# Changing a nanobody against an Ignavibacterium microcompartments protein

The target is a microcompartments protein from Ignavibacterium.

Target sequence: MLKQSLGIIETNSLSSAVEIAHLMVDKFEVSLANVRQLLNGYTTVFIKGELGAVQQAIDFGAGHCNEKNSLVAKSVIAMPHDELFNFIEGEKDE

Starting nanobody (VHH), numbered sequentially along the chain rather than by an antibody scheme: QVQLQESGGGLVQPGSSLRLSCAASGFTSDADTQHWVRQAPGKGPEWVSIIIGLSGIINYATSVKGRFSISRDNPSKTLYLQMNSLRPEDSAVYYCARHPAYVGPGPYPPAGIEYRGQGTQVTVSS

The predicted pose of the binder on its target:
């Protein structure tokens, strides 16, 4: 059984983040884990899935954001601890 | 290549505080995701805390929430863990880890690389 990998794209544009969240899930075998809009002006998109799919989706989404000058950073955590997913997906304002 | 060096561990009594440091050398990004993991003898590794990306989203494992505080100083490439109200179950080797972030459109490396230091021992006992 393969553990899920975590993909992260940070943007400075809410509209880009929402757009790539839809596009990555539509085009790749990944799921949206969360989208977090932060007070510092960043919006961060979290996706999950098999490592290869996550890497491809992140490259696609980051490329899209870069063309719109909204990309801040991208990264992949191949083997995140399970508790990290609980934080990213399930905890709201608690 | 990135090298990480933890420091600040030691032998302390229950209820004490310690501050761990993790200094990075080599090429790093301010947007790297950084975290602390600990491993006690005979146990598997346990995630402790994380700072995600340049935005700095922070969280903690439930076992340390309210007692530990993660922070970083990007100009000095240093990650910190402030540990308060230490308990014997906090005894472990503490490791920092760093996941590279990339700011350009080029492909992300296929393996999702993680760098980890050699660890610093924390022992809490009376």
């Amino acid at each position: 059984m393969l553990k899920q990998s975590l993909g992260i794209i940070e943007t400075n544009s809410l509209s880009s983040a929402v757009e790539i969240a839809h596009l990555m899930v539509d085009k790749f075998e990944v799921s949206l884990a969360n989208v977090r809009q932060l007070l510092n002006g960043y919006t961060t998109v979290f996706i999950k899935g098999e490592l290869g799919a996550v890497q491809q989706a992140i490259d696609f989404g980051a490329g899209h954001c870069n063309e719109k000058n909204s990309l801040v950073a991208k990264s992949v955590i191949a083997m995140p601890h399970d508790e990290l997913f609980n934080f990213i997906e399930g905890e709201k304002d608690e | 290549q990135v090298q990480l060096q933890e420091s600040g561990g030691g032998l302390v009594q229950p209820g004490s505080s310690l501050r761990l440091s993790c200094a990075a050398s080599g090429f790093t990004s301010d947007a790297d995701t950084q975290h602390w993991v600990r491993q006690a003898p005979g146990k598997g590794p346990e995630w402790v805390s994380i700072i995600i990306g340049l935005s700095g989203i922070i969280n903690y494992a439930t076992s340390v929430k309210g007692r530990f505080s993660i922070s970083r100083d990007n100009p000095s490439k240093t990650l910190y863990l402030q540990m308060n109200s230490l308990r014997p179950e906090d005894s472990a080797v503490y490791y920092c880890a760093r996941h590279p972030a990339y700011v350009g459109p080029g492909p992300y490396p296929p393996a999702g690389i993680e760098y980890r230091g050699q660890g610093t021992q924390v022992t809490v006992s009376s």

However plausible they look, all structures and binding effects here are computed, not measured.

## 1. I52L and Y108K

Modelling I52L with Y108K suggests poorer binding, so the starting design remains the incumbent, the best so far. In CDR2, binder I52 rests against target I8 and F46, whereas leucine trades I8 for F87. In CDR3, binder Y108 lies along target K74, S75 and V76 and hydrogen-bonds to D59 and the V76 backbone, whereas lysine only grazes D59. Either change could account for the decline.

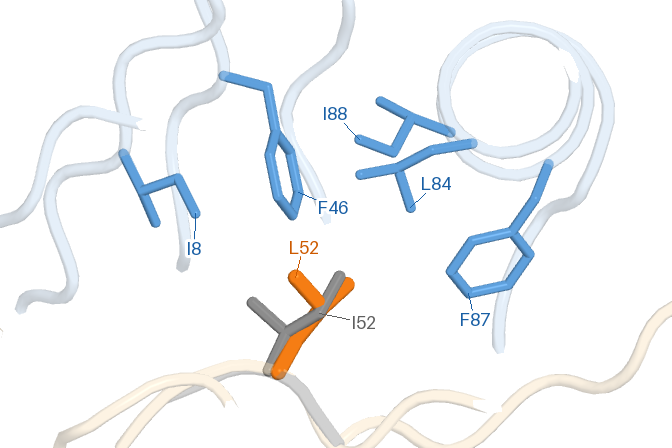
I52L beside target I8, F46, L84, F87 and I88, with the old side chain gray, the new one orange and target residues blue. Here and below, any dashes link polar atoms that lie close in one sampled model; the text follows the consensus of the predictions, so the two can differ.

## 2. P109D

The P109D mutant is expected to bind about as well as the incumbent and is not kept. The backbone of binder P109, in CDR3, hydrogen-bonds to target Q55, while aspartate finds no lasting partner. Binder G104 also loses its backbone bond to target K74, so neither bond appears essential.

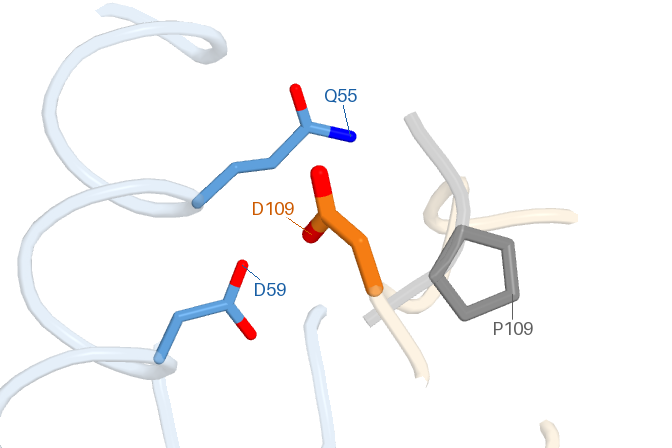
P109D with target Q55 and D59.

## 3. G53D and L54T

G53D and L54T on the binder: predicted binding falls below the incumbent's. In CDR2, aspartate 53 gains a hydrogen bond to target T44 but brings its negative charge close to target E10. Threonine 54 adds a hydrogen bond to E10 and gives up leucine's contact with target V72. Charge repulsion, lost nonpolar contact or both may outweigh the new bonds.

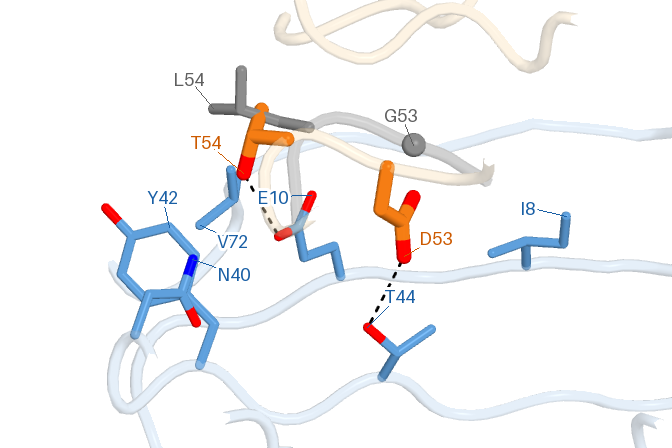
G53D and L54T among target I8, E10, N40, Y42, T44 and V72.

## 4. G53Y and A101D

Modelling G53Y with A101D suggests far poorer binding. In the incumbent, binder G53 just reaches target E10, and binder A101, in CDR3, skims target A73, K74 and S75. The mutant cannot be placed reliably on the target, so there are no new contacts to interpret. One or both sites may lack room for a larger side chain.

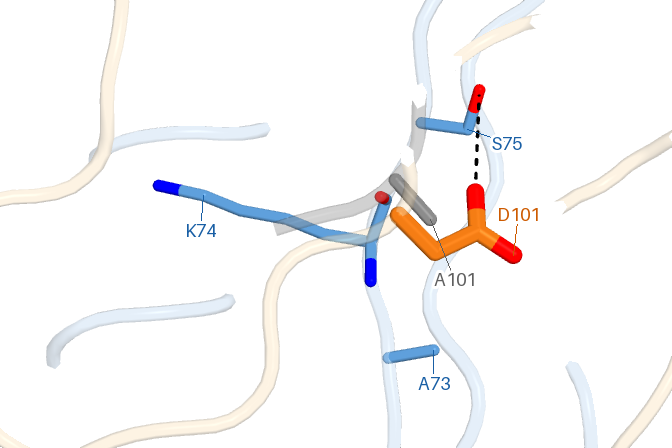
A101D with target A73, K74 and S75.

## 5. I58Y and V103I

The mutant with I58Y and V103I is predicted to roughly match the incumbent, which stays. Both binder positions remain peripheral, 58 in CDR2 near target F87 and 103 in CDR3 near target V72 and A73. Nearby, the backbone of binder G104 switches its hydrogen bond from target K74 to V72. Such gains and losses may cancel.

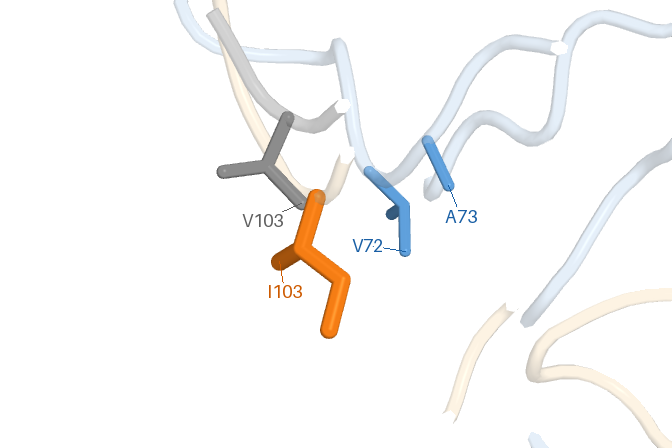
V103I beside target V72 and A73.

## 6. S55M

S55M on the binder: predicted binding rises, and this mutant becomes the incumbent. The CDR2 serine hydrogen-bonds to target E10 and N40 and touches L38 and Y42. Methionine gives up the N40 bond and the side-chain bond to E10, but keeps the backbone bond to E10 and lies against E10, L38 and Y42. A long, flexible, nonpolar side chain probably covers this part of the target's strands well enough to repay the lost bonds.

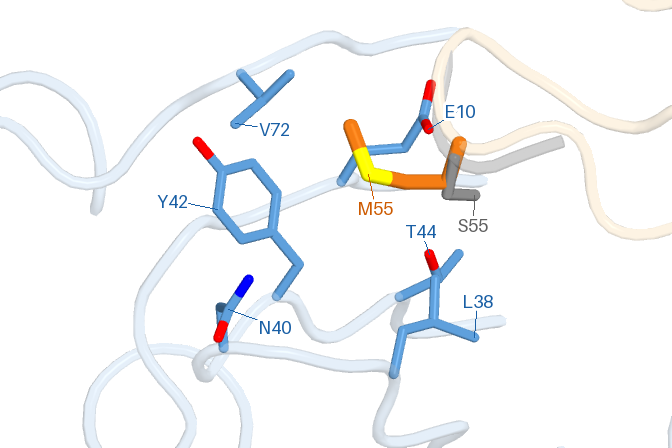
S55M among target E10, L38, N40, Y42, T44 and V72.

## 7. I58Y and A101S

Modelling I58Y with A101S suggests poorer binding than the S55M incumbent. Binder position 58 still only brushes target F87, as position 101 does target K74 and S75. Farther along CDR3, binder P110 loses a backbone hydrogen bond to target Q55. The earlier tolerance of I58Y casts some suspicion on A101S, but the local contacts do not explain the result.

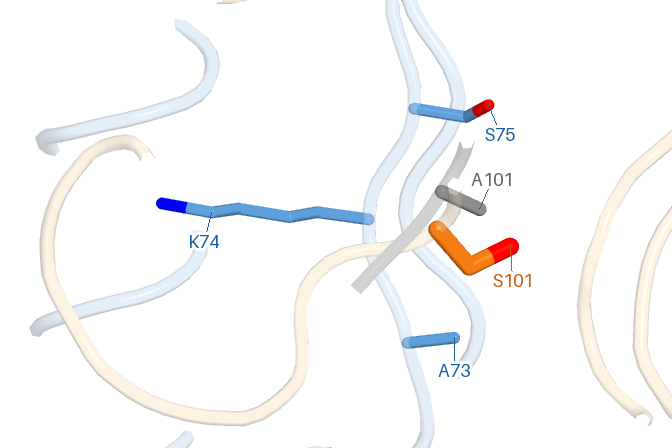
A101S beside target A73, K74 and S75.

## 8. G106V

The G106V mutant is expected to bind less tightly than the incumbent. This CDR3 glycine lightly touches target K74, and valine adds only a glancing contact with target D59. Meanwhile, binder P105 loses its backbone hydrogen bond to K74. Glycine allows backbone shapes that branched valine resists, and the loop may need that freedom.

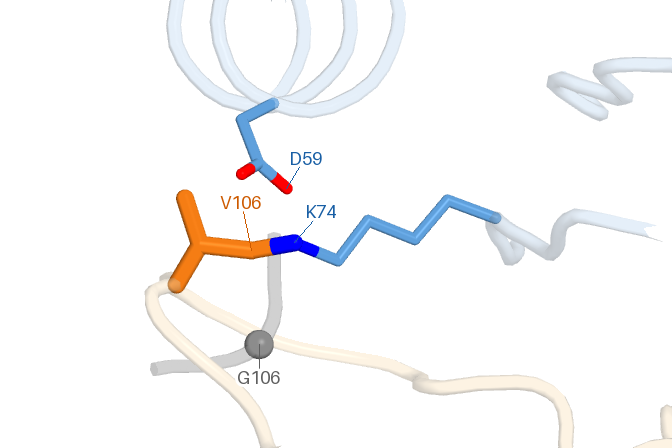
G106V near target D59 and K74, with the old binder laid onto the new pose.

## 9. N59Y and H99N

N59Y and H99N on the binder: predicted binding goes up, and both changes join S55M in the incumbent. In CDR2, binder N59 touches only target F87. Tyrosine reaches target L84, F87, I88 and E91 and hydrogen-bonds to R36. In CDR3, binder position 99 contacts target I77 as either histidine or asparagine. An aromatic ring suits the nonpolar face of the target helix, although this pair cannot show which change brings the gain.

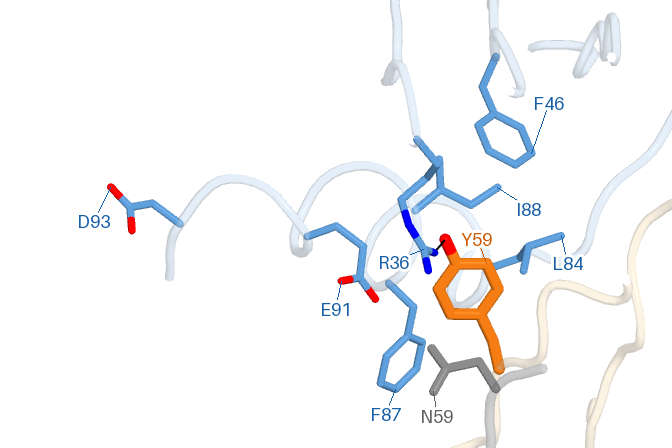
N59Y with target R36, F46, L84, F87, I88, E91 and D93.

## 10. P107Y and Y108P

Modelling P107Y with Y108P suggests essentially unchanged binding, and the incumbent stays. Neither new CDR3 residue holds on to the target. The faint contacts of binder P107 disappear, as does the hold of binder Y108 on target D59, K74, S75 and V76. The contacts do not explain why this costs so little, a warning that a well-connected residue can still be replaceable.

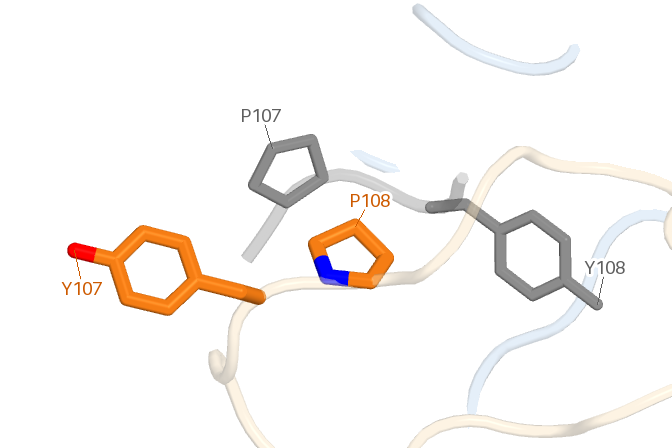
P107Y and Y108P, with the old binder laid onto the new pose and no target residue near enough to draw.

## 11. I57V and N99F

The mutant with I57V and N99F is predicted to bind far less tightly than the incumbent. Binder I57, in CDR2, spans target R36, L38, T44 and F46, while valine, one carbon smaller, retains only L38. Phenylalanine 99 meets target I77 just as asparagine does. Binder Y59 also loses target L84, and binder T62 its hydrogen bonds to target E83. A gap at 57, excess bulk at 99 or both may unsettle the fit.

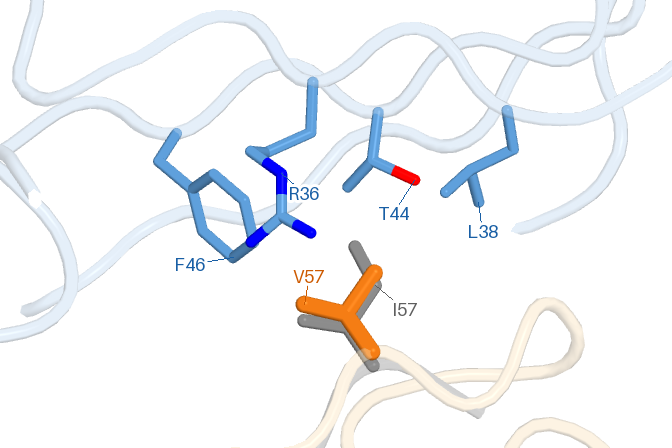
I57V against target R36, L38, T44 and F46.

## 12. L54M and G104N

L54M and G104N on the binder: predicted binding improves, and both changes enter the incumbent. Methionine 54 preserves leucine's backbone bond to target E10 and its contact with V72. In CDR3, glycine's backbone bond to target K74 gives way to a wider network. Asparagine 104 hydrogen-bonds to target N66 and the L71 backbone, rests on L71, and pairs backbone to backbone with V72. Its amide can both donate and accept hydrogen bonds, which plausibly offsets backbone bonds lost at binder G106 and Y108, though M54 may contribute too.

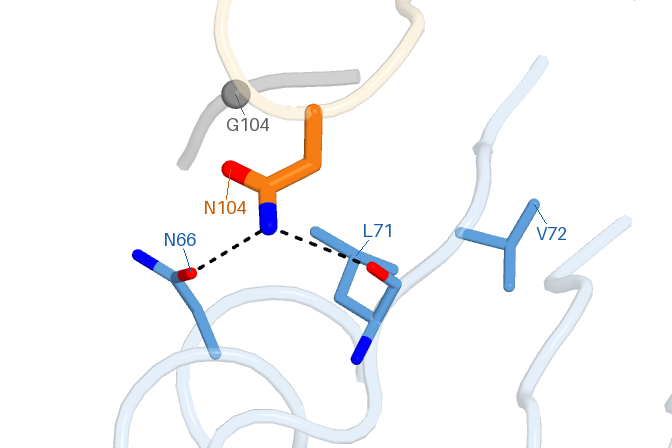
G104N with target N66, L71 and V72, the old binder laid onto the new pose.

## 13. Y102W and N104W

Modelling Y102W with N104W suggests poorer binding. At CDR3 position 102, tryptophan keeps tyrosine's contacts with target L71 and K74, including the backbone pairing with K74. At 104, it leans on target N66 but makes none of asparagine's hydrogen bonds. That loss is the likelier cause, though neither change is tested alone.

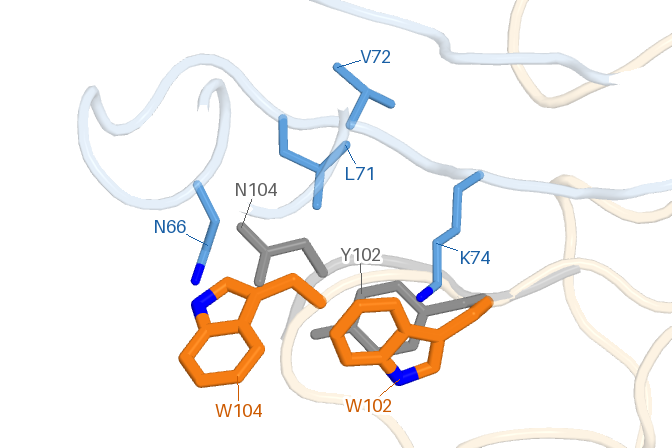
Y102W and N104W beside target N66, L71, V72 and K74.

## 14. Y59R and A111Y

The mutant with Y59R and A111Y is expected to bind far less tightly than the incumbent. Arginine 59 loses target I88 and replaces a hydrogen bond to target R36 with a close approach of positive charges. In CDR3, where alanine 111 scarcely reaches target Q55, tyrosine contacts target Q55, D59, K74 and V76, hydrogen-bonding to D59 and K74. However, binder N104 loses its bonds to target N66 and L71. The damage at 59 and 104 probably outweighs the new contacts.

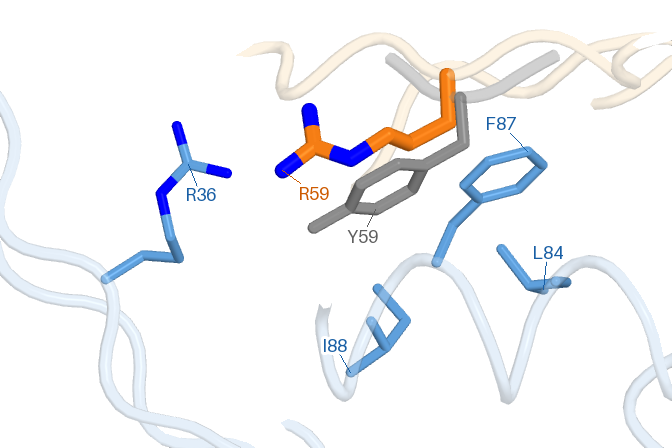
Y59R with target R36, L84, F87 and I88.

## 15. Y59N

Y59N on the binder: predicted binding drops far below the incumbent's. The restored asparagine touches target F87 but loses I88 and the hydrogen bond to R36. Binder framework residue W47 also parts from target L84 and F87, and binder I52 from target I8. This reversal isolates the value of tyrosine 59, which seems both to grip the helix and to help seat its neighbors.

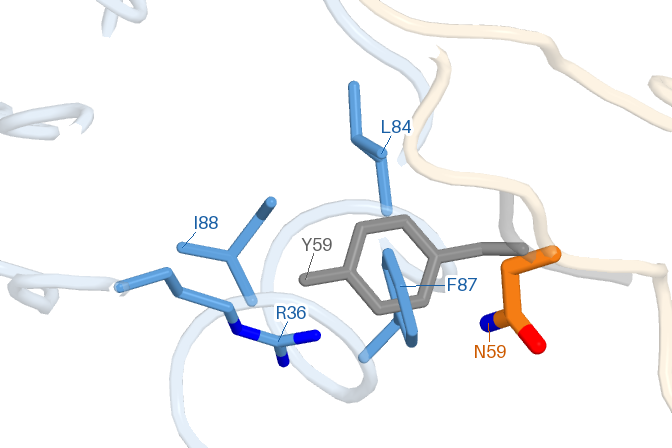
Y59N with target R36, L84, F87 and I88.

## 16. G53K

Modelling G53K suggests far poorer binding. Binder G53 sits near target E10, yet lysine forms no salt bridge or other stable contact. Next door, binder I52 loses target I8 and F46, and new contacts at binder M55 and P100 do not compensate. Acidic, aromatic and basic replacements at 53 all appear in poorer mutants, so glycine's small size or backbone freedom probably matters, although only lysine is tested alone.

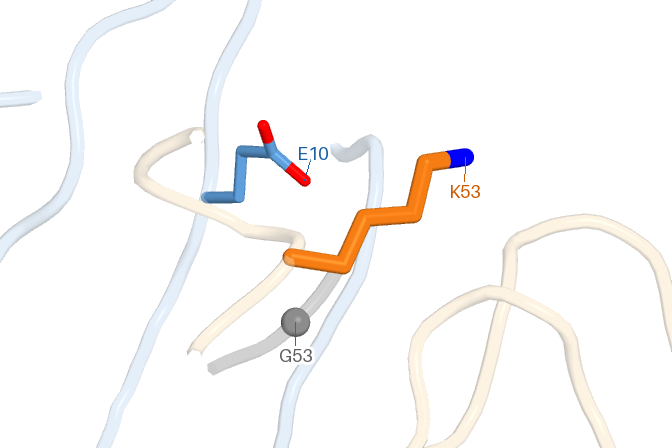
G53K near target E10.

## The final design and what this target favors

The best design is mutant 12, carrying L54M, S55M, N59Y, H99N and G104N. It is predicted to bind far better than the starting nanobody, and its interface is modelled with confidence.

Final sequence: QVQLQESGGGLVQPGSSLRLSCAASGFTSDADTQHWVRQAPGKGPEWVSIIIGMMGIIYYATSVKGRFSISRDNPSKTLYLQMNSLRPEDSAVYYCARNPAYVNPGPYPPAGIEYRGQGTQVTVSS

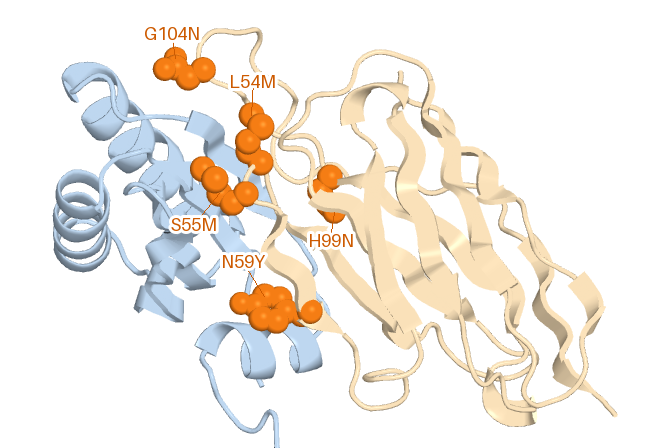
The whole final complex, with the target pale blue, the binder pale orange and side chains that differ from the start as orange spheres.

The predictions favor a largely nonpolar CDR2 covering the target's strands and adjoining helix. The firmest evidence supports binder tyrosine 59, against target F87 and I88 and bonded to R36, and binder methionine 55, over target E10, L38, Y42 and V72. Isoleucines at binder 52 and 57 appear worth keeping against target F46, while binder W47 and I50 cover target L84.

In CDR3, the predictions favor backbone pairing with target V72 and K74, with an aromatic residue at binder 102 and a compact hydrogen-bonding side chain such as asparagine at 104, though this evidence comes from paired changes. Binder positions 107 to 109 tolerate some substitutions.

The predictions disfavor replacing binder glycines 53 and 106. Less directly, they argue against enlarging binder A101, shortening binder I57, or placing like charges beside target E10 and R36.